# Substitutions in a minibinder against a bacterial ester cyclase

The target is a bacterial ester cyclase, and the binder is an 89-residue helical minibinder. All structures and binding effects described here are computed, not measured in a laboratory.

Target sequence: MTEMETQNLGVARQFVEQFLGQGNVSIAEEILDENIQVTTGLKPDAPIDGSEEYQQIFSSFFDAFPPVSQLMIEDIFAANDRVVVRFRSEQRHAKDFFGVAATNRTIVFIETHVMRLQSGKIVENVVSATNLEFEMLMAPVLTPLILQ

Starting binder: MKLTKADLEKLGRIAERALNYFDEEEMVKIYLENYIVNFDLDTVKEVYEAHLKYVKSPLGRRIIRKYIRMIEEGDEEFLEIYREYRGRR

Predicted starting complex, target first:
């Protein structure tokens, strides 16, 4: 594993454990490129454009879905300028979010993040997530998107 | 937003799968109430009526029929739910 790949693993692990797992968006200046592009189900109509928008959207999500246990990294590896992370996070749906009423149920988020890094910062993050129960509840809210 | 017959069928087929999964009254209610985010009462009623063509779950059908009746009668409990959802925007 190259020195760059080792450094990138460190940045990605910090991102997953602190930014995602603890809601600590304040580390974004250290680990996220100002112009990061994020493809995520949290904004299904277009990529998130930039660190400030990502921090705002993620903070809103984290506030509505506080974790009930520590985020568990299940797989992490680097290849060239990419890091792939797979993790499991159990979070309580405690507040209304994007029009979906709080259910107070524990939602299991199983996520894969494919990150590209440049100069020790994340410049792109493509997220695939499974949260089947919540996805079914979201369908009526997402009707305009579903219908085209 | 105006819904076509094809739109109503697509929503109904999705609802068939979702309401076959949910076996708790509260979850069925939340699913159905979530339509209020995008639609006024008349459109929500239209969606519910179309759902009865596809939803097979006895629990789902019972609550759909109940909500249709509540909208038709101007039931104050349902109107309060509607106002709460519209206020979230």
């Amino acid at each position: 594993m190259t020195e760059m790949e080792t450094q990138n693993l460190g940045v990605a692990r910090q991102f997953v454990e602190q930014f995602l797992g603890q809601g600590n968006v304040s580390i974004a200046e250290e680990i996220l490129d100002e112009n990061i592009q994020v493809t995520t189900g949290l904004k299904p109509d277009a990529p998130i454009d930039g660190s400030e928008e990502y921090q705002q959207i993620f903070s809103s999500f984290f506030d509505a879905f506080p974790p009930v246990s520590q985020l568990m990294i299940e797989d992490i590896f680097a290849a060239n300028d990419r890091v792939v992370v797979r993790f499991r996070s159990e979070q309580r749906h405690a507040k209304d979010f994007f029009g979906v009423a709080a259910t107070n149920r524990t939602i299991v988020f199983i996520e894969t993040h494919v990150m590209r890094l440049q100069s020790g910062k994340i410049v792109e993050n493509v997220v695939s997530a499974t949260n089947l129960e919540f996805e079914m509840l979201m369908a009526p809210v997402l009707t305009p998107l579903i219908l085209q | 937003m105006k819904l076509t017959k094809a739109d109503l069928e697509k929503l109904g087929r999705i609802a068939e799968r979702a309401l076959n999964y949910f076996d708790e009254e509260e979850m069925v209610k939340i699913y159905l109430e979530n339509y209020i985010v995008n639609f006024d009462l008349d459109t929500v009623k239209e969606v519910y009526e179309a759902h009865l063509k596809y939803v097979k779950s006895p629990l789902g059908r019972r609550i759909i029929r109940k909500y249709i009746r509540m909208i038709e009668e101007g039931d104050e409990e349902f109107l309060e739910i509607y106002r709460e959802y519209r206020g979230r925007r």

The site comprises a largely nonpolar helical stretch of the target from Glu133 to Leu147, loop residues between Asp96 and Thr103, and the strand residues Arg105 and Ile107. Residues numbered 96 or higher below are the target's, and the rest are the binder's. Each trial makes one substitution in the working design, the best binder so far.

## Trial 1: Y31Q

Y31Q yields a binder predicted to be far looser than the starting design. In helix 2, Tyr31 lies against the target's Met136, Leu137 and Pro140. With glutamine, no reliable binding arrangement emerges, plausibly because a flexible amide cannot replace a ring on this nonpolar patch.

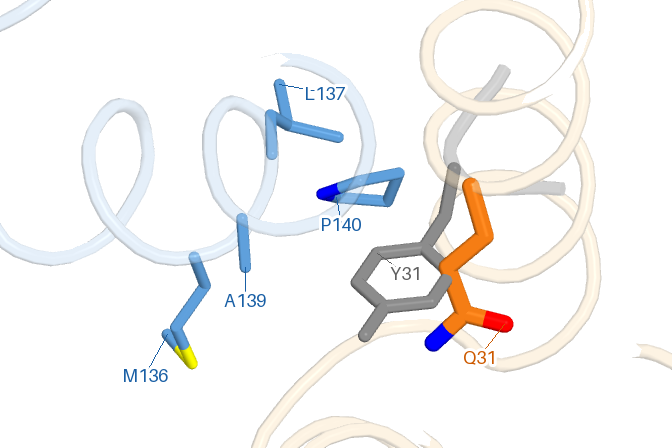
Y31Q laid onto the earlier design's pose near Met136, Leu137 and Pro140, with the old side chain gray, the new one orange and target residues blue. In every panel, a dashed line is a polar contact in that particular model; the description keeps to bonds found in a majority of the models.

## Trial 2: V37A

The V37A variant, set against the working design, is predicted to bind about equally. Val37 in helix 2 rests on the target's Val141, whereas alanine makes no persistent contact. Ile30 meanwhile reaches Thr103. The valine contact appears dispensable, but the substitution is not kept.

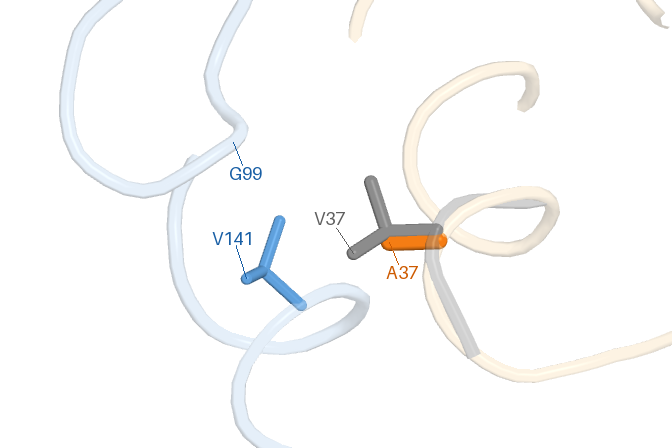
V37A beside the target's Gly99 and Val141.

## Trial 3: Y31V

The Y31V variant is expected to lose affinity. Valine only grazes Pro140 and misses Met136 and Leu137. Phe22 gains Arg105, but Ile14 loses Ile146 and Met27 loses Leu137. Together with Y31Q, this suggests that position 31 needs size as well as nonpolar character.

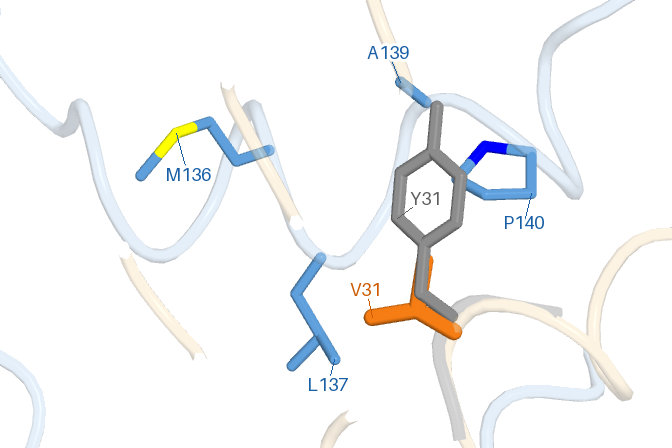
Y31V with the target's Met136, Leu137 and Pro140.

## Trial 4: Y85R

In terms of predicted binding, Y85R is neither a gain nor a loss. Tyr85 in helix 5 only brushes the target's Gly99 and Ala101. Arginine donates a hydrogen bond to the Gly99 backbone, while Tyr31 loses Leu137. A bond at the rim competes with water, which may limit its value.

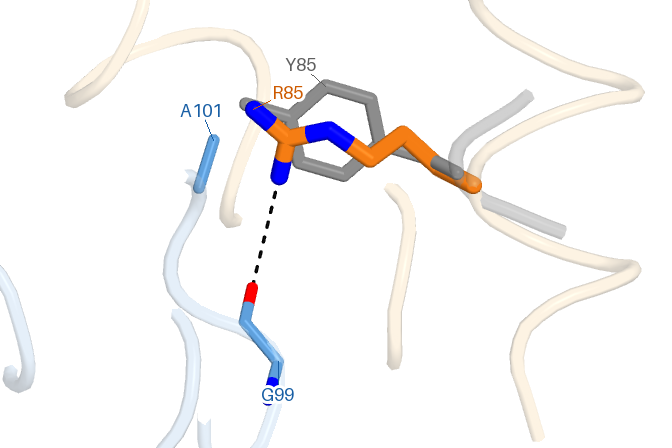
Y85R near the target's Gly99 and Ala101.

## Trial 5: V37I

V37I leaves the computed affinity essentially unchanged. Isoleucine keeps the target's Val141 and extends to Gly99, whose backbone also gains a hydrogen bond from Arg88. Tyr31 again loses Leu137. Position 37 seems to tolerate nonpolar side chains of several sizes.

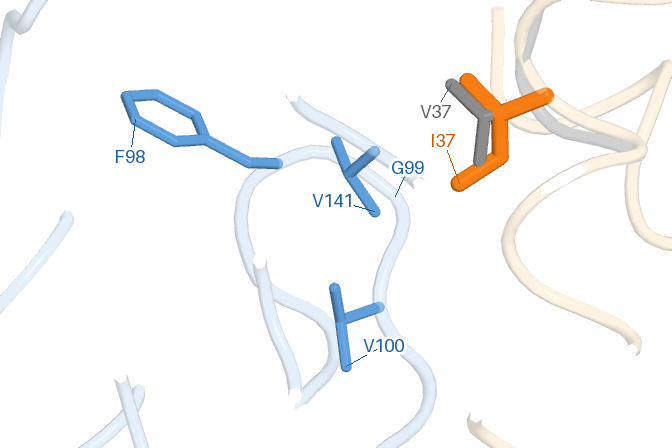
V37I with the target's Phe98, Gly99, Val100 and Val141.

## Trial 6: N38Y

With N38Y, the binder is predicted to be looser than the working design. Asn38 in helix 2 hydrogen-bonds to the backbone of the target's Val141 and touches Pro144. Tyrosine contacts both residues but forfeits the bond, and Tyr31 loses Leu137. A short amide probably suits this backbone site better than a ring.

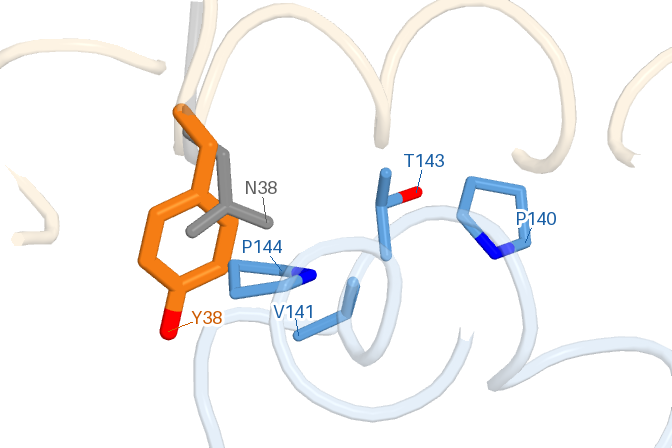
N38Y near the target's Pro140, Val141 and Pro144.

## Trial 7: K10R

The K10R variant is modelled as equivalent to the working design. Like Lys10 in helix 1, arginine lies along the target's Ile146 and hydrogen-bonds to its backbone, although it no longer touches Leu147. Tyr31 loses Leu137 here too. Either long, basic side chain appears adequate.

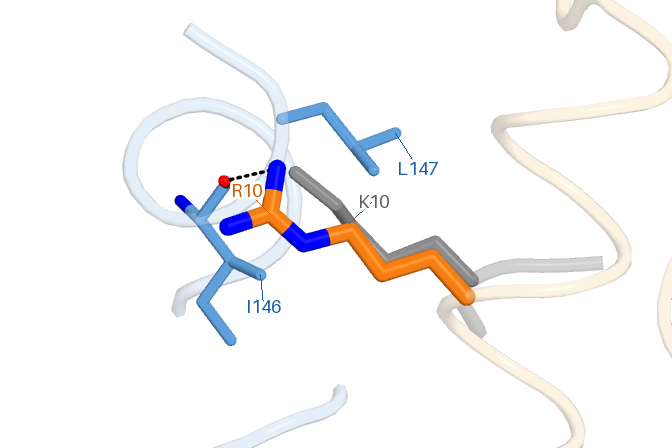
K10R beside the target's Ile146 and Leu147.

## Trial 8: F39S

The F39S variant is expected to lose much of its affinity. Phe39, in the loop after helix 2, sits against the target's Thr143, and with serine the complex cannot be modelled with confidence. That contact alone hardly explains so large an effect, so the ring may also support the binder's fold.

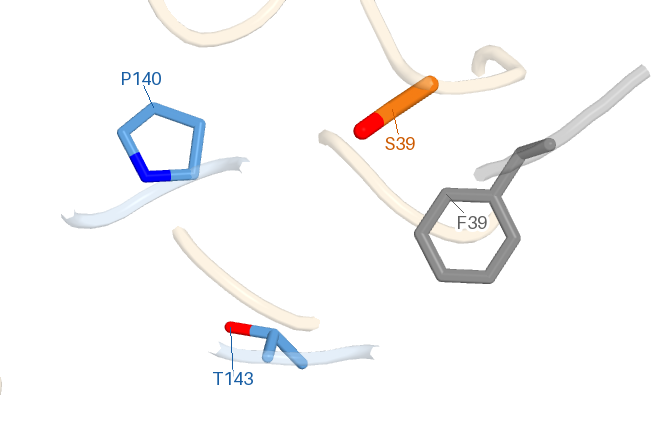
F39S with the target's Pro140 and Thr143.

## Trial 9: Y35W

For predicted binding, Y35W is a step backward. Tyr35 in helix 2 rests on the target's Pro140, and tryptophan adds Thr143, while Asn34 gains Val100 and Phe39 gains Pro144. However, Lys10 loses its bond to Ile146, Ile14 loses the same residue, and Leu11 loses Leu147. The larger ring may push helix 1 away from the target.

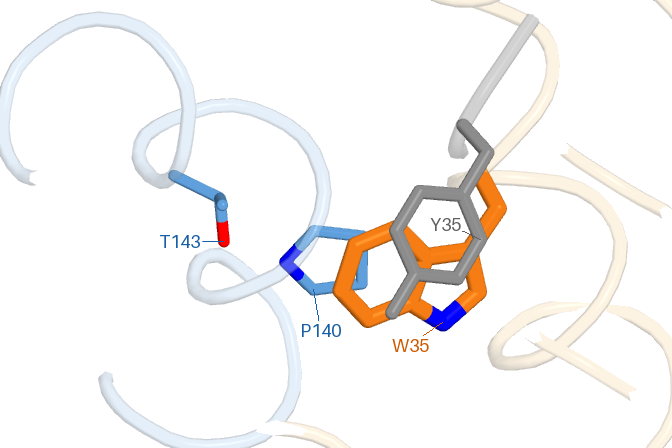
Y35W against the target's Pro140 and Thr143.

## Trial 10: F22W

F22W raises the computed affinity. In the loop after helix 1, tryptophan covers the same target residues as Phe22: Glu133, Met136 and Leu137. Ile30 gains Thr103 and Asn34 gains Val100, while Met27 and Tyr31 lose Leu137. The broader ring may cover this patch more fully. F22W enters the working design.

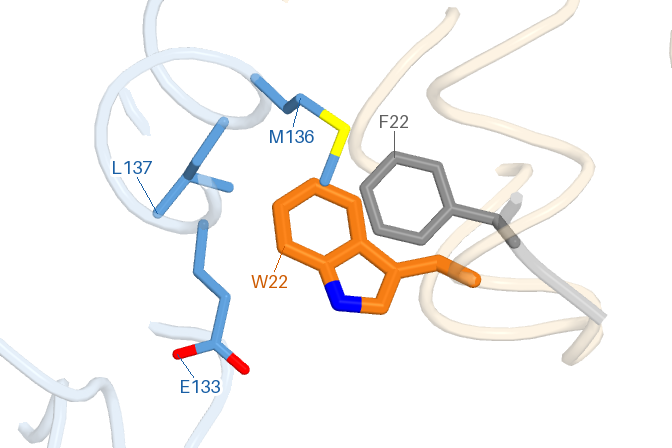
F22W with the target's Glu133, Met136 and Leu137.

## Trial 11: V37N

V37N gives a binder predicted to be looser than the working design. Val37 now touches the target's Gly99 and Val141, which asparagine trades for a hydrogen bond to the Gly99 backbone. Trp22 and Asn38 gain backbone bonds and Met27 regains Leu137, but Lys10 loses its bond to Ile146 and Ala18 loses Met136. Since alanine and isoleucine are tolerated earlier, polarity is a likelier problem than size.

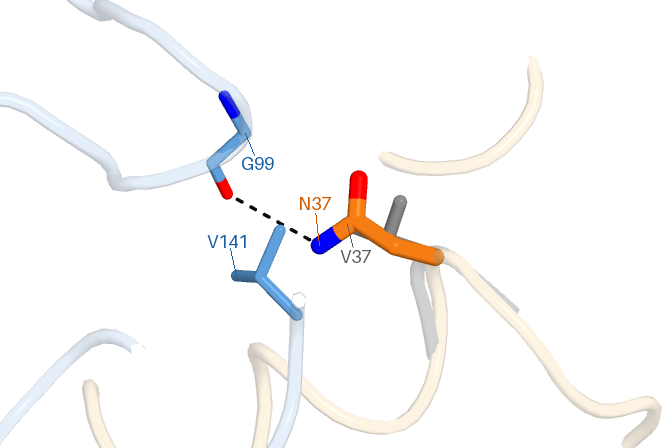
V37N beside the target's Gly99 and Val141.

## Trial 12: E33R

Set against the working design, the E33R variant is a predicted equal. Neither glutamate nor arginine at this helix 2 position makes lasting contact with the target, which may explain why reversing the charge matters so little.

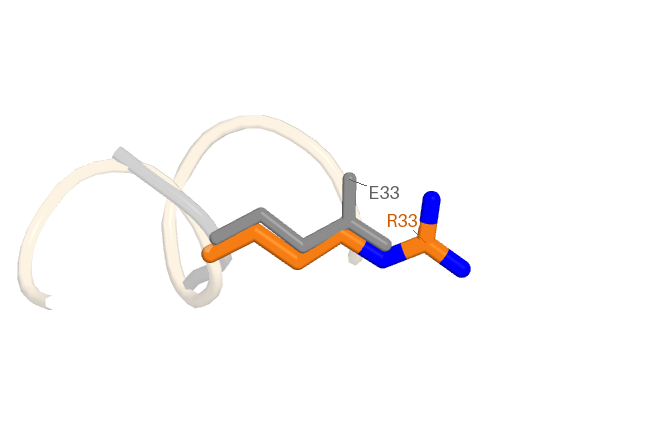
E33R, with no target residue close enough to be drawn.

## Trial 13: I64L

The I64L variant is expected to keep the affinity of the working design. Position 64 in helix 4 does not engage the target with either isomer, and the other contacts are unchanged.

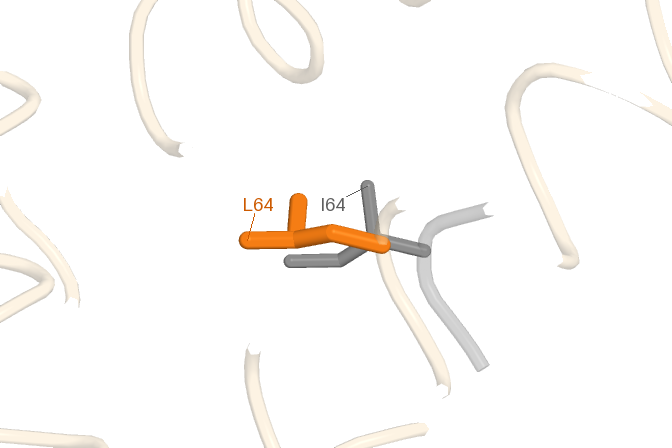
I64L, with no target residue near enough to show.

## Trial 14: V44L

In modelled binding, V44L is an improvement. Neither side chain at this helix 3 position holds a contact with the target. Elsewhere, Asn38 gains a hydrogen bond to the Pro140 backbone and Tyr85 settles on Ala101. The effect is presumably indirect, perhaps through packing within the binder. V44L is carried forward alongside F22W.

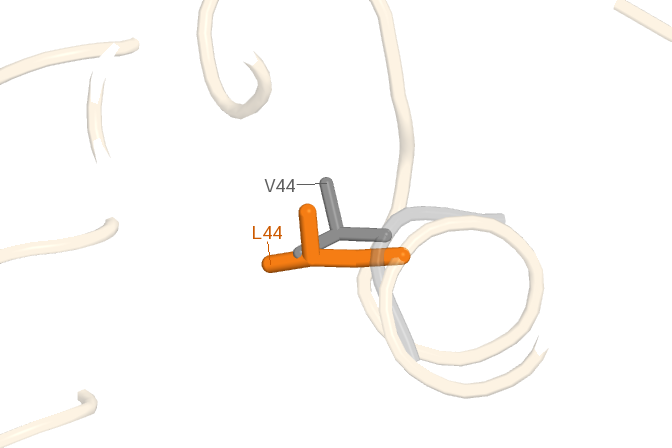
V44L, with no target residue within drawing range.

## Trial 15: M27W

M27W lowers the predicted affinity. Met27 in helix 2 spans the target's Thr103 and Arg105, whereas tryptophan retains only Arg105. A slender, flexible chain probably fits here better than a rigid double ring.

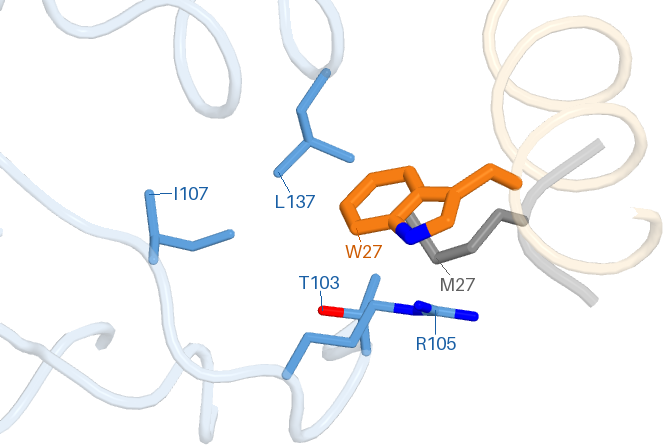
M27W near the target's Thr103, Arg105, Ile107 and Leu137.

## Trial 16: I64L

I64L, now evaluated with Leu44 present, is predicted to bind about as tightly as the working design. Position 64 again makes no lasting target contact, and isoleucine stays.

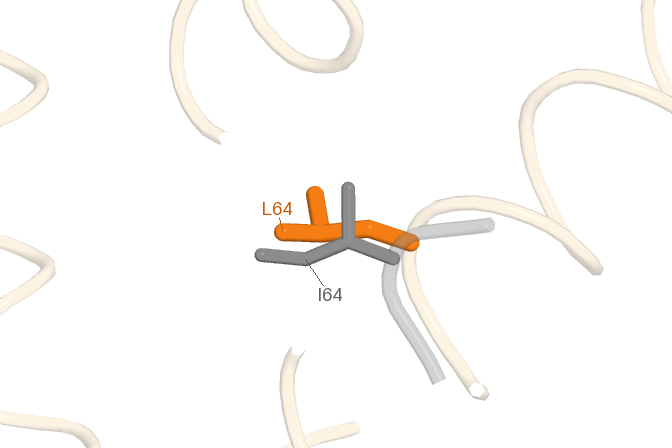
I64L, again with no target residue close enough to be drawn.

## Trial 17: L11K

The L11K variant is modelled as a far weaker binder than the working design. Leu11 in helix 1 nestles against the target's Thr143 and Leu147, and lysine holds neither. Lys10 also stops resting on Ile146 and Leu147, and Ile14 loses Ile146. A charge in this nonpolar cluster probably loosens the grip of helix 1.

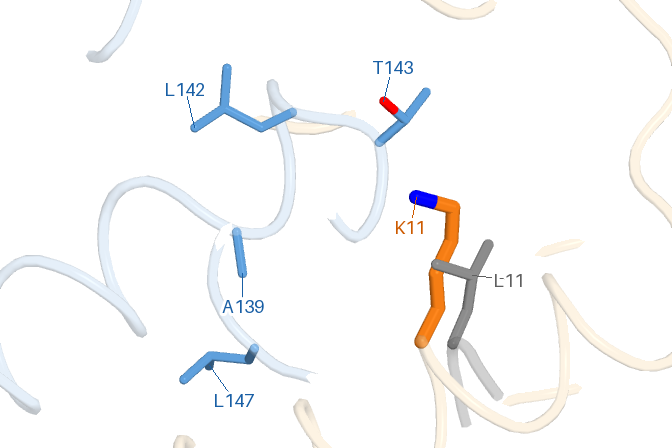
L11K with the target's Ala139, Leu142, Thr143 and Leu147.

## Trial 18: N34S

The N34S variant is expected to gain affinity. Asn34 in helix 2 touches the target's Val100, Pro140 and Val141 and hydrogen-bonds to the Leu137 backbone. Serine keeps only Pro140, and Tyr85 and Arg88 both lose Ala101. These losses do not explain the gain, although relief of crowding is one possibility. N34S joins the working design.

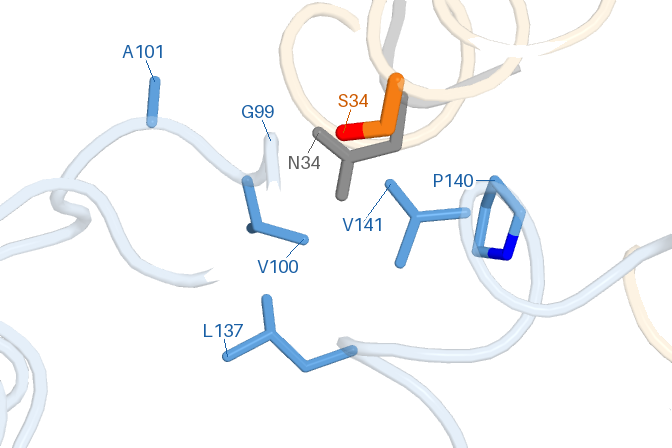
N34S among the target's Val100, Leu137, Pro140 and Val141.

## Trial 19: L3M

In predicted binding, L3M is neither a gain nor a loss. Leu3, in the N-terminal loop, just grazes the target's Leu147. Methionine makes fuller contact, but this peripheral position seems to contribute little, and leucine is retained.

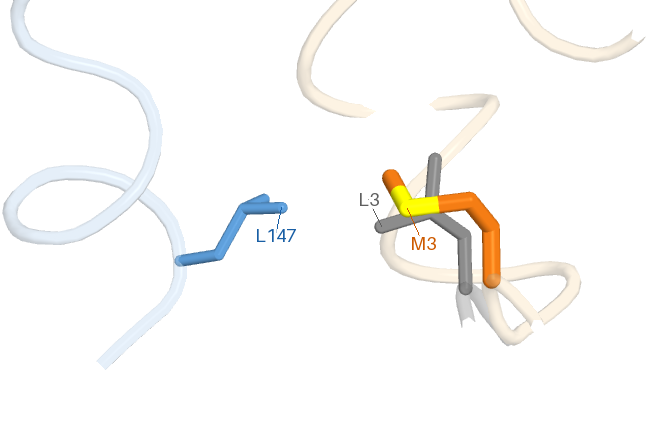
L3M beside the target's Leu147.

## The final design

The best design carries F22W, V44L and N34S and is predicted to bind far better than the starting design, with a confidently modelled interface.

Final binder: MKLTKADLEKLGRIAERALNYWDEEEMVKIYLESYIVNFDLDTLKEVYEAHLKYVKSPLGRRIIRKYIRMIEEGDEEFLEIYREYRGRR

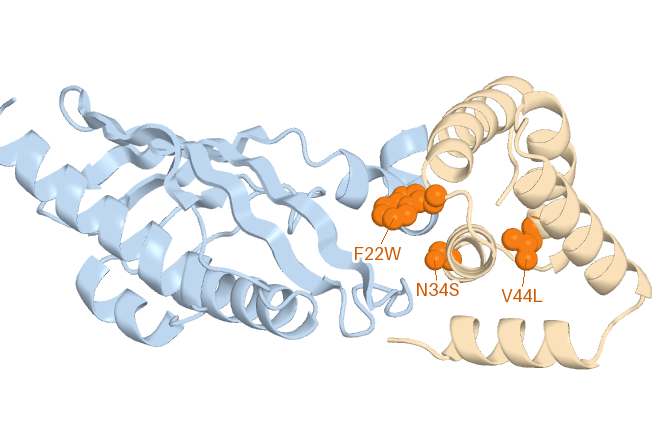
The final complex, with the target pale blue, the binder pale orange and the side chains that differ from the start as orange spheres.

## What the target wants from a binder

The predictions favor nonpolar coverage of the target's helical stretch. Binder Leu11, flanked by Ile14, covers Thr143, Ile146 and Leu147. Aromatic rings carry much of the rest: tryptophan at 22 on Glu133 and Met136, tyrosines at 31 and 35 on Pro140, and phenylalanine at 39 on Thr143.

They also favor asparagine at 38 and lysine or arginine at 10 for bonds to the target's backbone, methionine at 27, a small serine at 34, a nonpolar residue at 37, and leucine at 44 away from the interface. In the final model, binder Glu24 and Glu26 form salt bridges with the target's Arg105, and binder Arg88 with Asp96, although no trial tests these pairs.

The substitutions to avoid, by these predictions, are a charge at 11, loss of the ring at 31 or 39, a polar amide at 37, and added bulk at 27, 35 or 38. Extra contacts at the rim, as from positions 3 and 85, bring no clear predicted benefit.